User: What is the target, and where does the binder sit on it?

Model: The target is a bacterial toxin of the RelE/ParE family, from a type II toxin-antitoxin system. The site is mainly a face of beta strands, with a short helical segment beside it. The binder, a 66-residue minibinder, lays two helices against it.

User: Here are the sequences.

Target: MYEIIYTLEVEGDLNLFRRFEQRLILDGIDEMLLYEPDVETKNRKRLRPDSITEWELRLGKFRVFYDVHAPARIVKVEAIGYKRGSRLFLHGEEYDL

Starting binder: MITAEELIMWLGEVKRNRELTEEQEKKWKEIINFALDLNSKKGKDISKEDKEKLNEYYEEFKKLLQ

Modelled complex:
């Protein structure tokens, strides 16, 4: 079972979502990243090498960007954003994929 | 001198093998975030200051675990 850590920036970003959305995101992270966070599924996707993180978790419109340190069994969540249509938003700004 | 990778490995073991107090947990999160950030640098050399900080964190956390 992996330990999941969040940056201070992510903790702040979570506070911008409604409490119900925070719960849905955090429950989804626990459901899908505690075991085998570095295995591709329909919800867990490896990103291109120069992306902000190595991995992305897809939870409905939400996107969780994370890195995995497998030897220490640690997941670090670096950013949480959301999609509107084809556009991704991080920290309240549109981000180019 | 402890490396970022060695510190990360030790912190992971500590977290899995102990119940941490609130104060210990807060410090653990501070240190692991620092070490992971250094470890994620793209093959860039770690500065002397960063190496010294890694050792300071290691010694500080060992004392906090007492």

How should I read the comparisons?

Model: All structures and binding effects here are computed, and however believable, none is measured. Each design is compared with the reference, the best design so far, which at first is the starting binder.

User: What happens to affinity for the target when E5D is introduced into the binder?

Model: Predicted affinity falls. Glu5, on the binder's first helix, hydrogen-bonds to the target's His69. Aspartate keeps that bond, so the contacts alone do not explain the loss, though a shorter side chain may reach less comfortably.

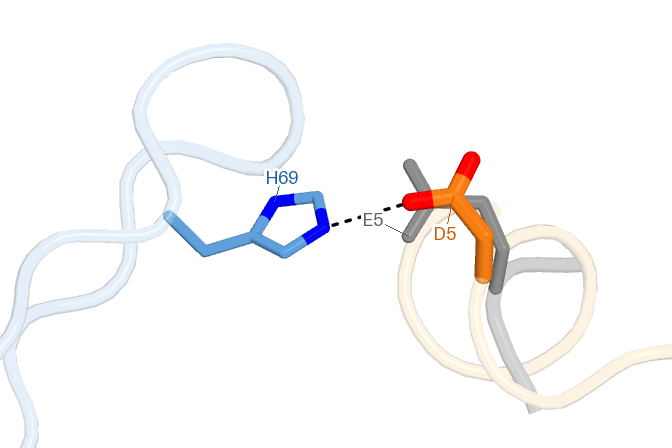
E5D beside the target's His69, with the old side chain gray, the new one orange and target residues blue. The close-ups each come from a single predicted structure, whose polar contacts are dashed; the text follows the consensus of the predictions, so the two can differ.

User: Does I8Q compromise recognition of the target?

Model: Yes, severely, according to the prediction. The binder's Ile8, also on the first helix, rests against the target's His69. With glutamine, no reliable binding arrangement emerges, suggesting that the ring needs a nonpolar neighbor here.

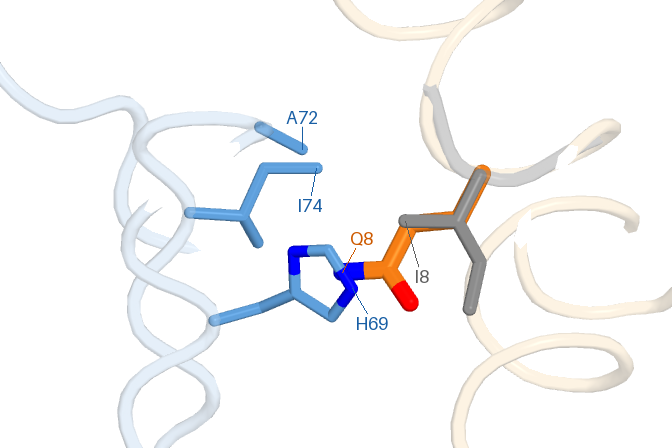
I8Q, overlaid on the reference pose, with the target's His69, Ala72 and Ile74.

User: Would E5D/M9T/L36H make the binder better?

Model: Probably not; it looks far worse, and the binder cannot be placed with confidence. Besides shortening Glu5, it replaces Met9, which lies against the target's Pro71 and Ala72, and second-helix Leu36, which lies against the target's His69 and Lys76. E5D alone costs less, so making these nonpolar positions more polar likely adds harm, though neither mutation can be singled out.

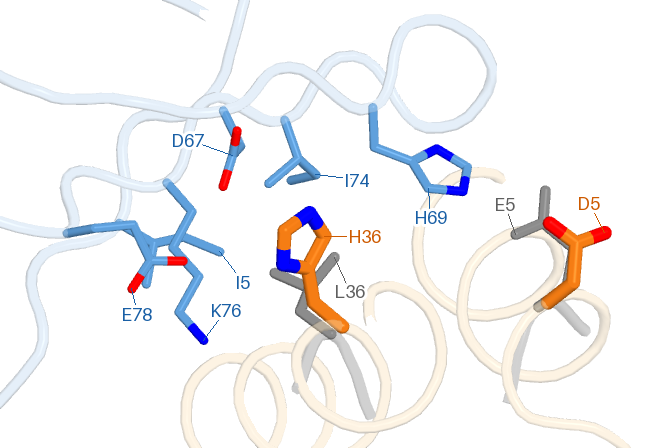
L36H and E5D with the target's Ile5, Asp67, His69, Ile74, Lys76 and Glu78.

User: What happens to affinity with I32Q?

Model: Predicted affinity drops sharply, and the pose becomes uncertain. Ile32, on the binder's second helix, nestles against the target's Ile5 and Ile74. Glutamine would probably bury its amide in this greasy patch without a hydrogen-bond partner.

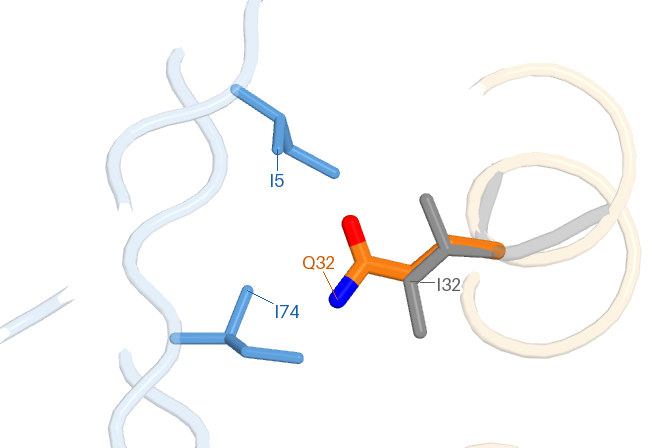
I32Q, overlaid on the reference pose, with the target's Ile5 and Ile74.

User: Does E5T compromise recognition?

Model: Yes, predicted recognition suffers badly, with no dependable pose. Threonine is short and uncharged, and may be unable to reproduce glutamate's bond to the target's His69.

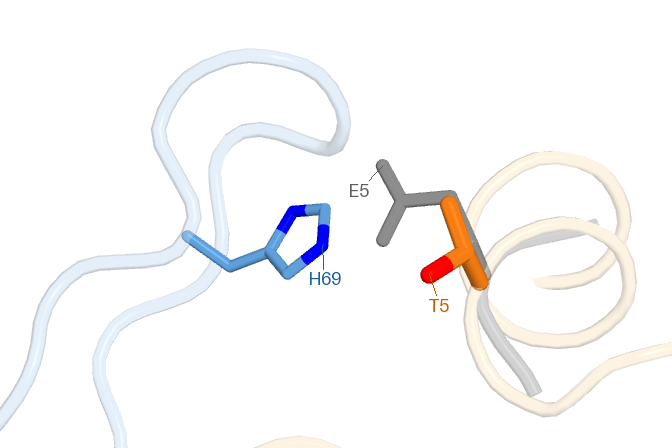
E5T with the target's His69.

User: Would S40K make the binder better?

Model: Probably, yes. Ser40, on the binder's second helix, has no lasting contact with the target. Lysine is long and positive enough to form a salt bridge with the target's Asp67 and a hydrogen bond to the backbone of its Ile52. This design becomes the reference.

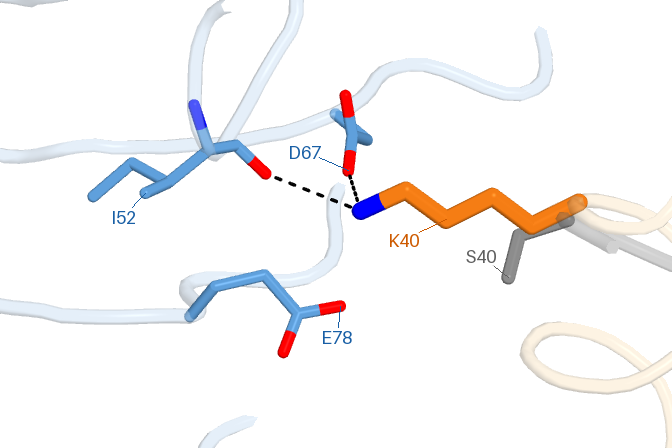
S40K with the target's Ile52, Asp67 and Glu78.

User: What does K15E do to affinity?

Model: Predicted affinity falls steeply. Lys15, on the binder's first helix, lies along the target's Glu3, and with glutamate there is no trustworthy pose. Repulsion is a likely cause, especially as the binder's Glu25 already sits near Glu3.

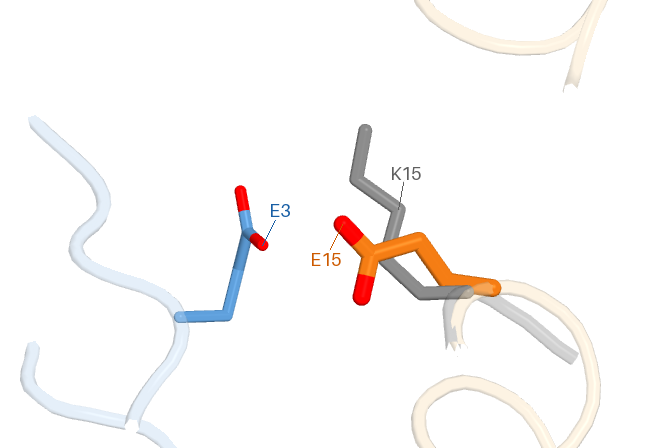
K15E, overlaid on the reference pose, with the target's Glu3.

User: Does I8K compromise recognition?

Model: Yes, heavily in the prediction, which finds no convincing placement. Like glutamine, lysine trades isoleucine's branched hydrocarbon for a flexible chain with a polar tip, apparently a poor match for the target's His69.

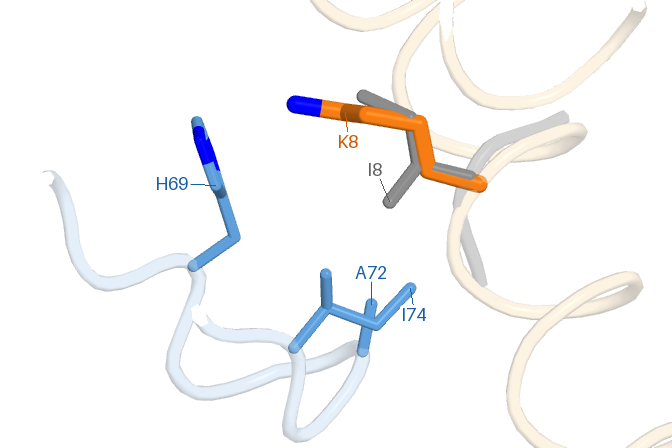
I8K with the target's His69, Ala72 and Ile74.

User: Would E5N/G12E/L36E improve the binder?

Model: Probably not; it looks much worse, with no settled pose. The binder gives up both Glu5 and Leu36, which contact the target's His69. It also puts an acid at first-helix Gly12, which only grazes the target's Ala72 and Ile74. Any of these could be responsible.

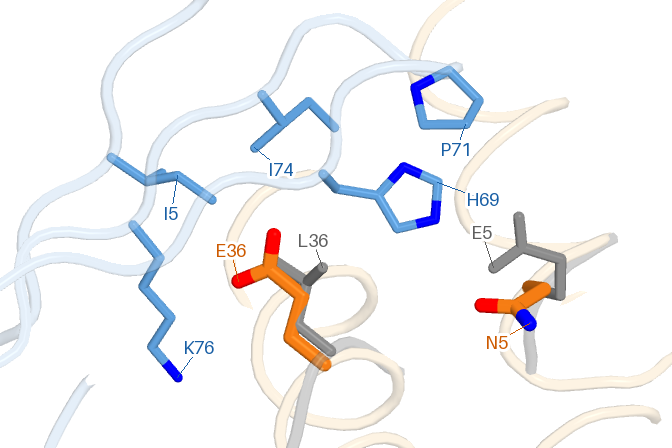
L36E and E5N, overlaid on the reference pose, with the target's Ile5, His69, Pro71, Ile74 and Lys76.

User: What happens to affinity when E5H is introduced?

Model: Predicted affinity falls a long way. The new histidine only brushes the target's His69, and glutamate's hydrogen bond is gone. A ring seems no substitute for a carboxylate on a flexible arm.

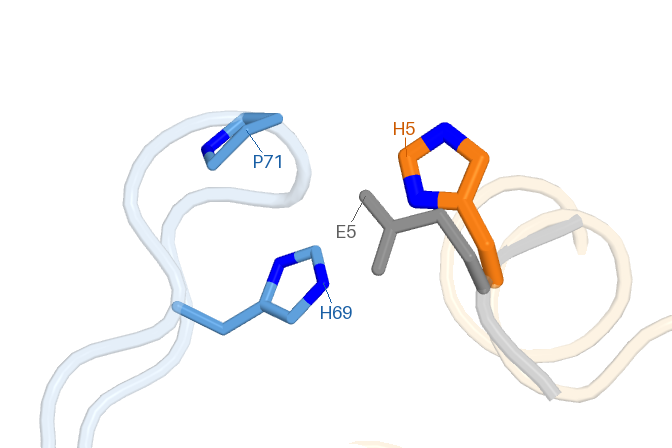
E5H with the target's His69 and Pro71.

User: Does G12V/W28N/L36Y compromise recognition?

Model: Yes, predicted recognition is much poorer, and the placement is unreliable. Trp28, on the binder's second helix, covers the target's Glu3 and Ile5, and asparagine offers far less surface. Valine and tyrosine meanwhile add bulk at positions 12 and 36. Lost packing and crowding are both plausible, and cannot be separated here.

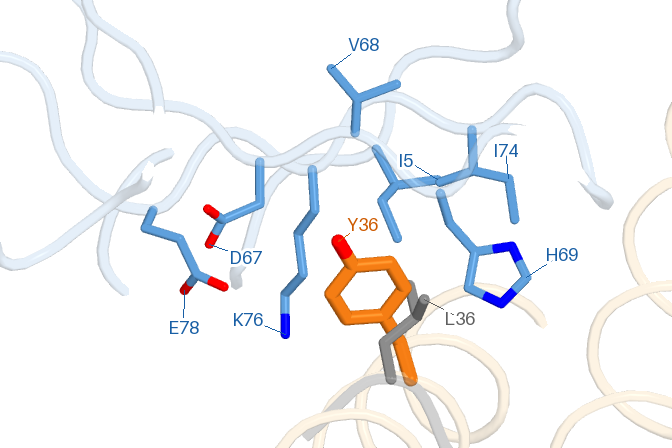
L36Y with the target's Ile5, Asp67, Val68, His69, Ile74, Lys76 and Glu78.

User: Would M9I/R16F/K29R make the binder better?

Model: Probably, yes. On the first helix, Ile9 keeps methionine's contact with the target's Pro71 but not with Ala72. Phe16 gives up arginine's hydrogen bond to the Ala72 backbone and lies against the target's Tyr2, Glu3 and Arg73. On the second helix, Arg29 forms a salt bridge with Glu3, where lysine had no steady partner, and the binder's Trp28 now also reaches the target's Ile74.

Broader packing and charge pairing could both help, but the credit belongs to the set. All three mutations carry into the new reference.

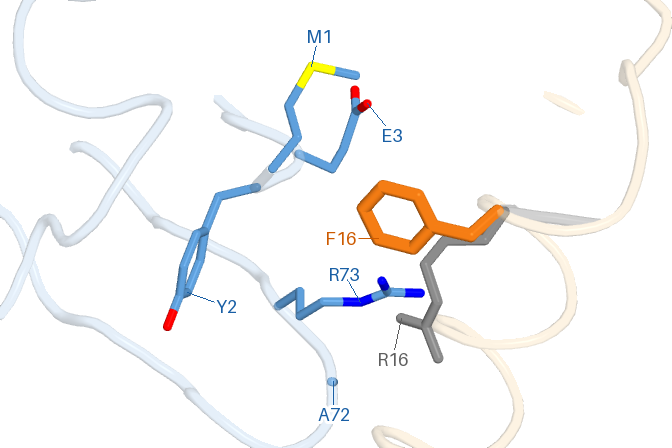
R16F with the target's Met1, Tyr2, Glu3, Ala72 and Arg73.

User: What happens to affinity with G12Y?

Model: Predicted affinity plunges, and no credible pose remains. The binder's Gly12 just skims the target's Ala72. That light contact may reflect a tight space, where a tyrosine ring would push the helix away.

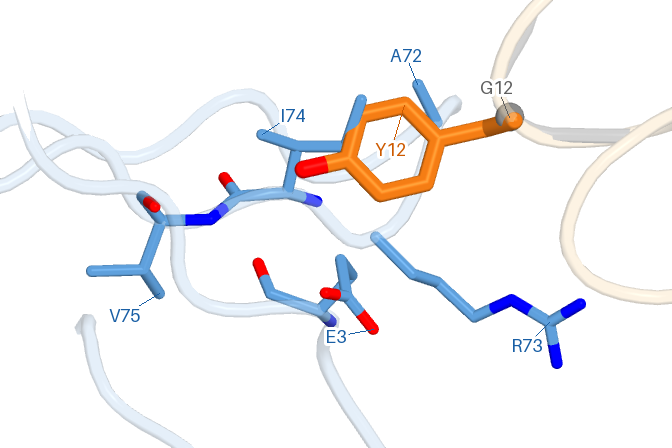
G12Y, overlaid on the reference pose, with the target's Glu3, Ala72, Arg73, Ile74 and Val75.

User: Does E5R compromise recognition?

Model: Yes, the predicted loss is large, and the pose is in doubt. Arginine has length but reverses the charge, and cannot accept a hydrogen bond from the target's His69 as glutamate can. Together with the other replacements, this suggests that both reach and acidity matter.

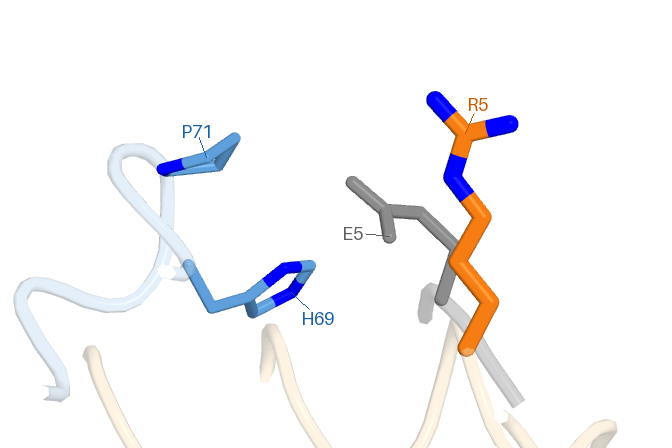
E5R with the target's His69 and Pro71.

User: Would G12A make the binder better?

Model: Probably not; it looks worse. Ala12 does press against the target's Ala72, as does the binder's Ile9 now. However, the binder's Lys15 loses the target's Glu3, and Phe16 loses Tyr2 and Glu3. Even a methyl group seems to shift the helix, costing more than it gains.

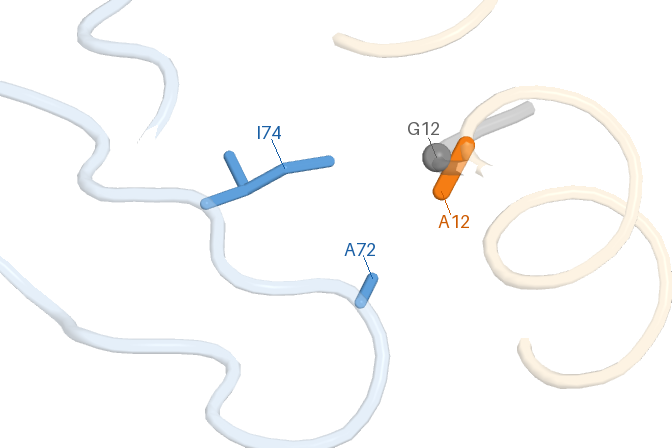
G12A with the target's Ala72 and Ile74.

User: What does L36V do to affinity?

Model: Predicted affinity drops greatly, without a secure pose. Valine is nonpolar too, but it is shorter and less suited to a helix, so it may fail to span the target's His69 and Lys76 as leucine does.

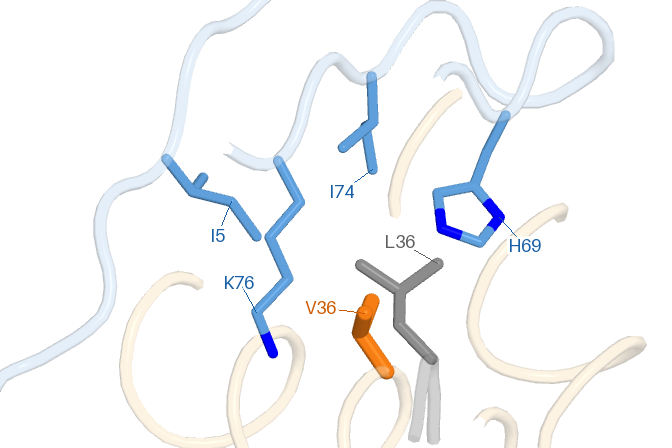
L36V with the target's Ile5, His69, Ile74 and Lys76.

User: Does N33H compromise recognition?

Model: No, predicted recognition improves. Asn33, on the binder's second helix, hydrogen-bonds to the target's Lys76. Histidine trades that bond for packing against the target's Ile5 and Thr7, where a compact ring may be worth more than the polar contact. This design is now the reference.

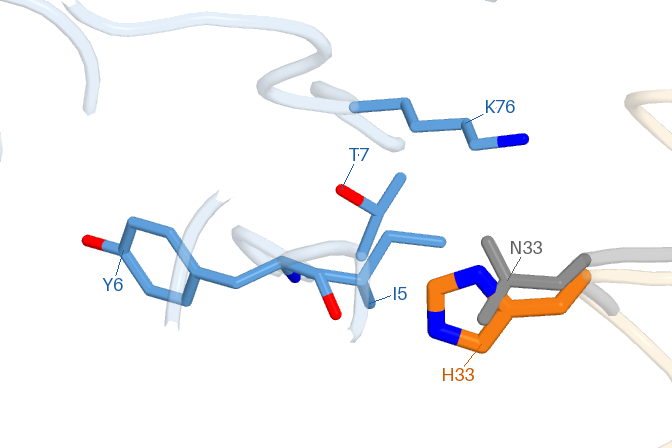
N33H with the target's Ile5, Tyr6, Thr7 and Lys76.

User: Would H33Y make the binder better?

Model: Probably not; it looks far worse. Tyrosine keeps the target's Ile5, swaps Thr7 for Tyr6 and hydrogen-bonds to the Tyr6 backbone. Elsewhere, the binder's Ile32 loses the target's Ile5, and Phe16 loses Tyr2. The larger ring appears to make its own contacts at the expense of the wider fit.

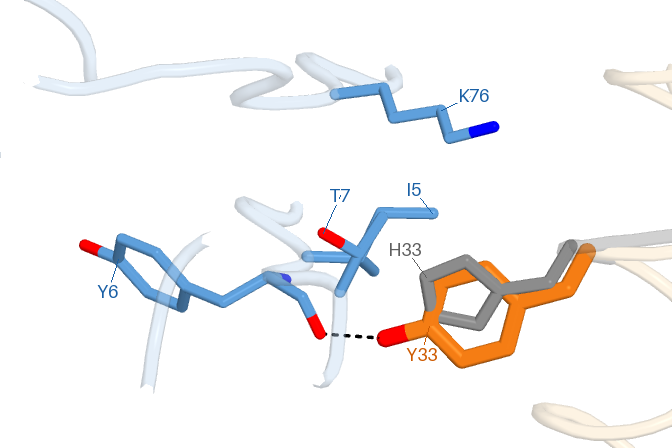
H33Y with the target's Ile5, Tyr6, Thr7 and Lys76.

User: What happens to affinity when K40M is introduced?

Model: Predicted affinity falls markedly. Methionine makes no persistent target contact, losing the salt bridge to Asp67 and the bond to the Ile52 backbone. Since it is nearly as long as lysine, the charged tip is probably what counts.

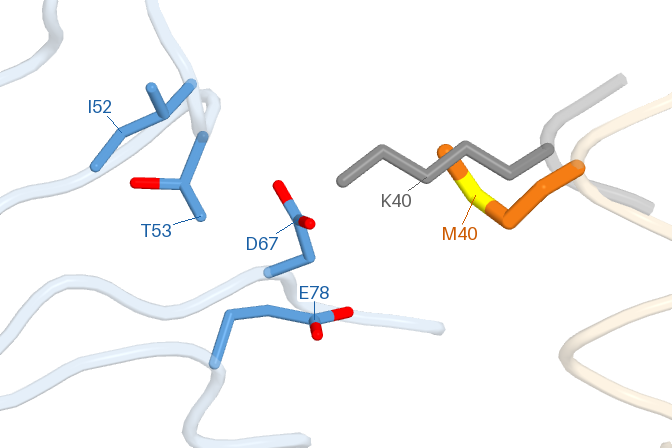
K40M with the target's Ile52, Thr53, Asp67 and Glu78.

User: Which design comes out best overall?

Model: The one carrying M9I/R16F/K29R/N33H/S40K. It is predicted to bind far better than the starting binder, with a confidently modelled interface.

Final binder: MITAEELIIWLGEVKFNRELTEEQEKKWREIIHFALDLNKKKGKDISKEDKEKLNEYYEEFKKLLQ

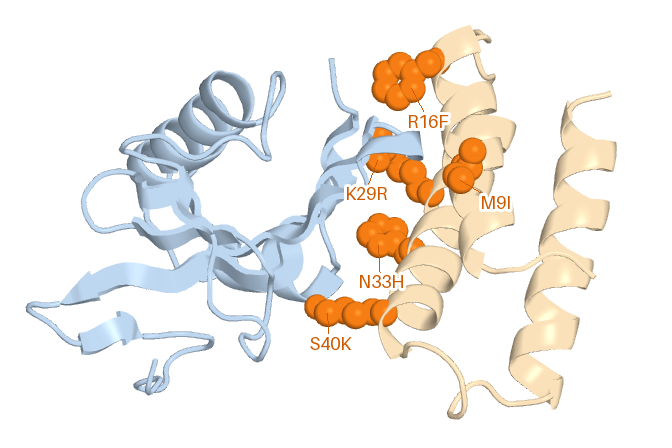
The final complex, with the target pale blue, the binder pale orange and side chains that differ from the start as orange spheres.

User: So what does this target want from a binder?

Model: The predictions favor a snug nonpolar center, with the binder's Ile32 on the target's Ile5 and Ile74, and Ile8 and Leu36 against its His69. The binder's Trp28 also covers that isoleucine patch, while Ile9 meets the target's Pro71 and Phe16 its N-terminal residues and Arg73, though these three are never tested alone. A compact histidine ring suits position 33, and glycine is preferred at 12.

Around that center, the predictions favor well-placed charges: Glu5 for the target's His69, Lys40 for its Asp67 and the Ile52 backbone, and Lys15 beside its Glu3. Salt bridges from the binder's Arg29 to Glu3 and Asp37 to Lys76 are present too, with their individual worth unknown.

They argue against polar side chains at 8 and 32, a shorter one at 36, an acid at 15, replacing Glu5 or removing the charge at 40. They also discourage added bulk at 12 or a ring larger than histidine at 33, where a new local contact can cost packing elsewhere.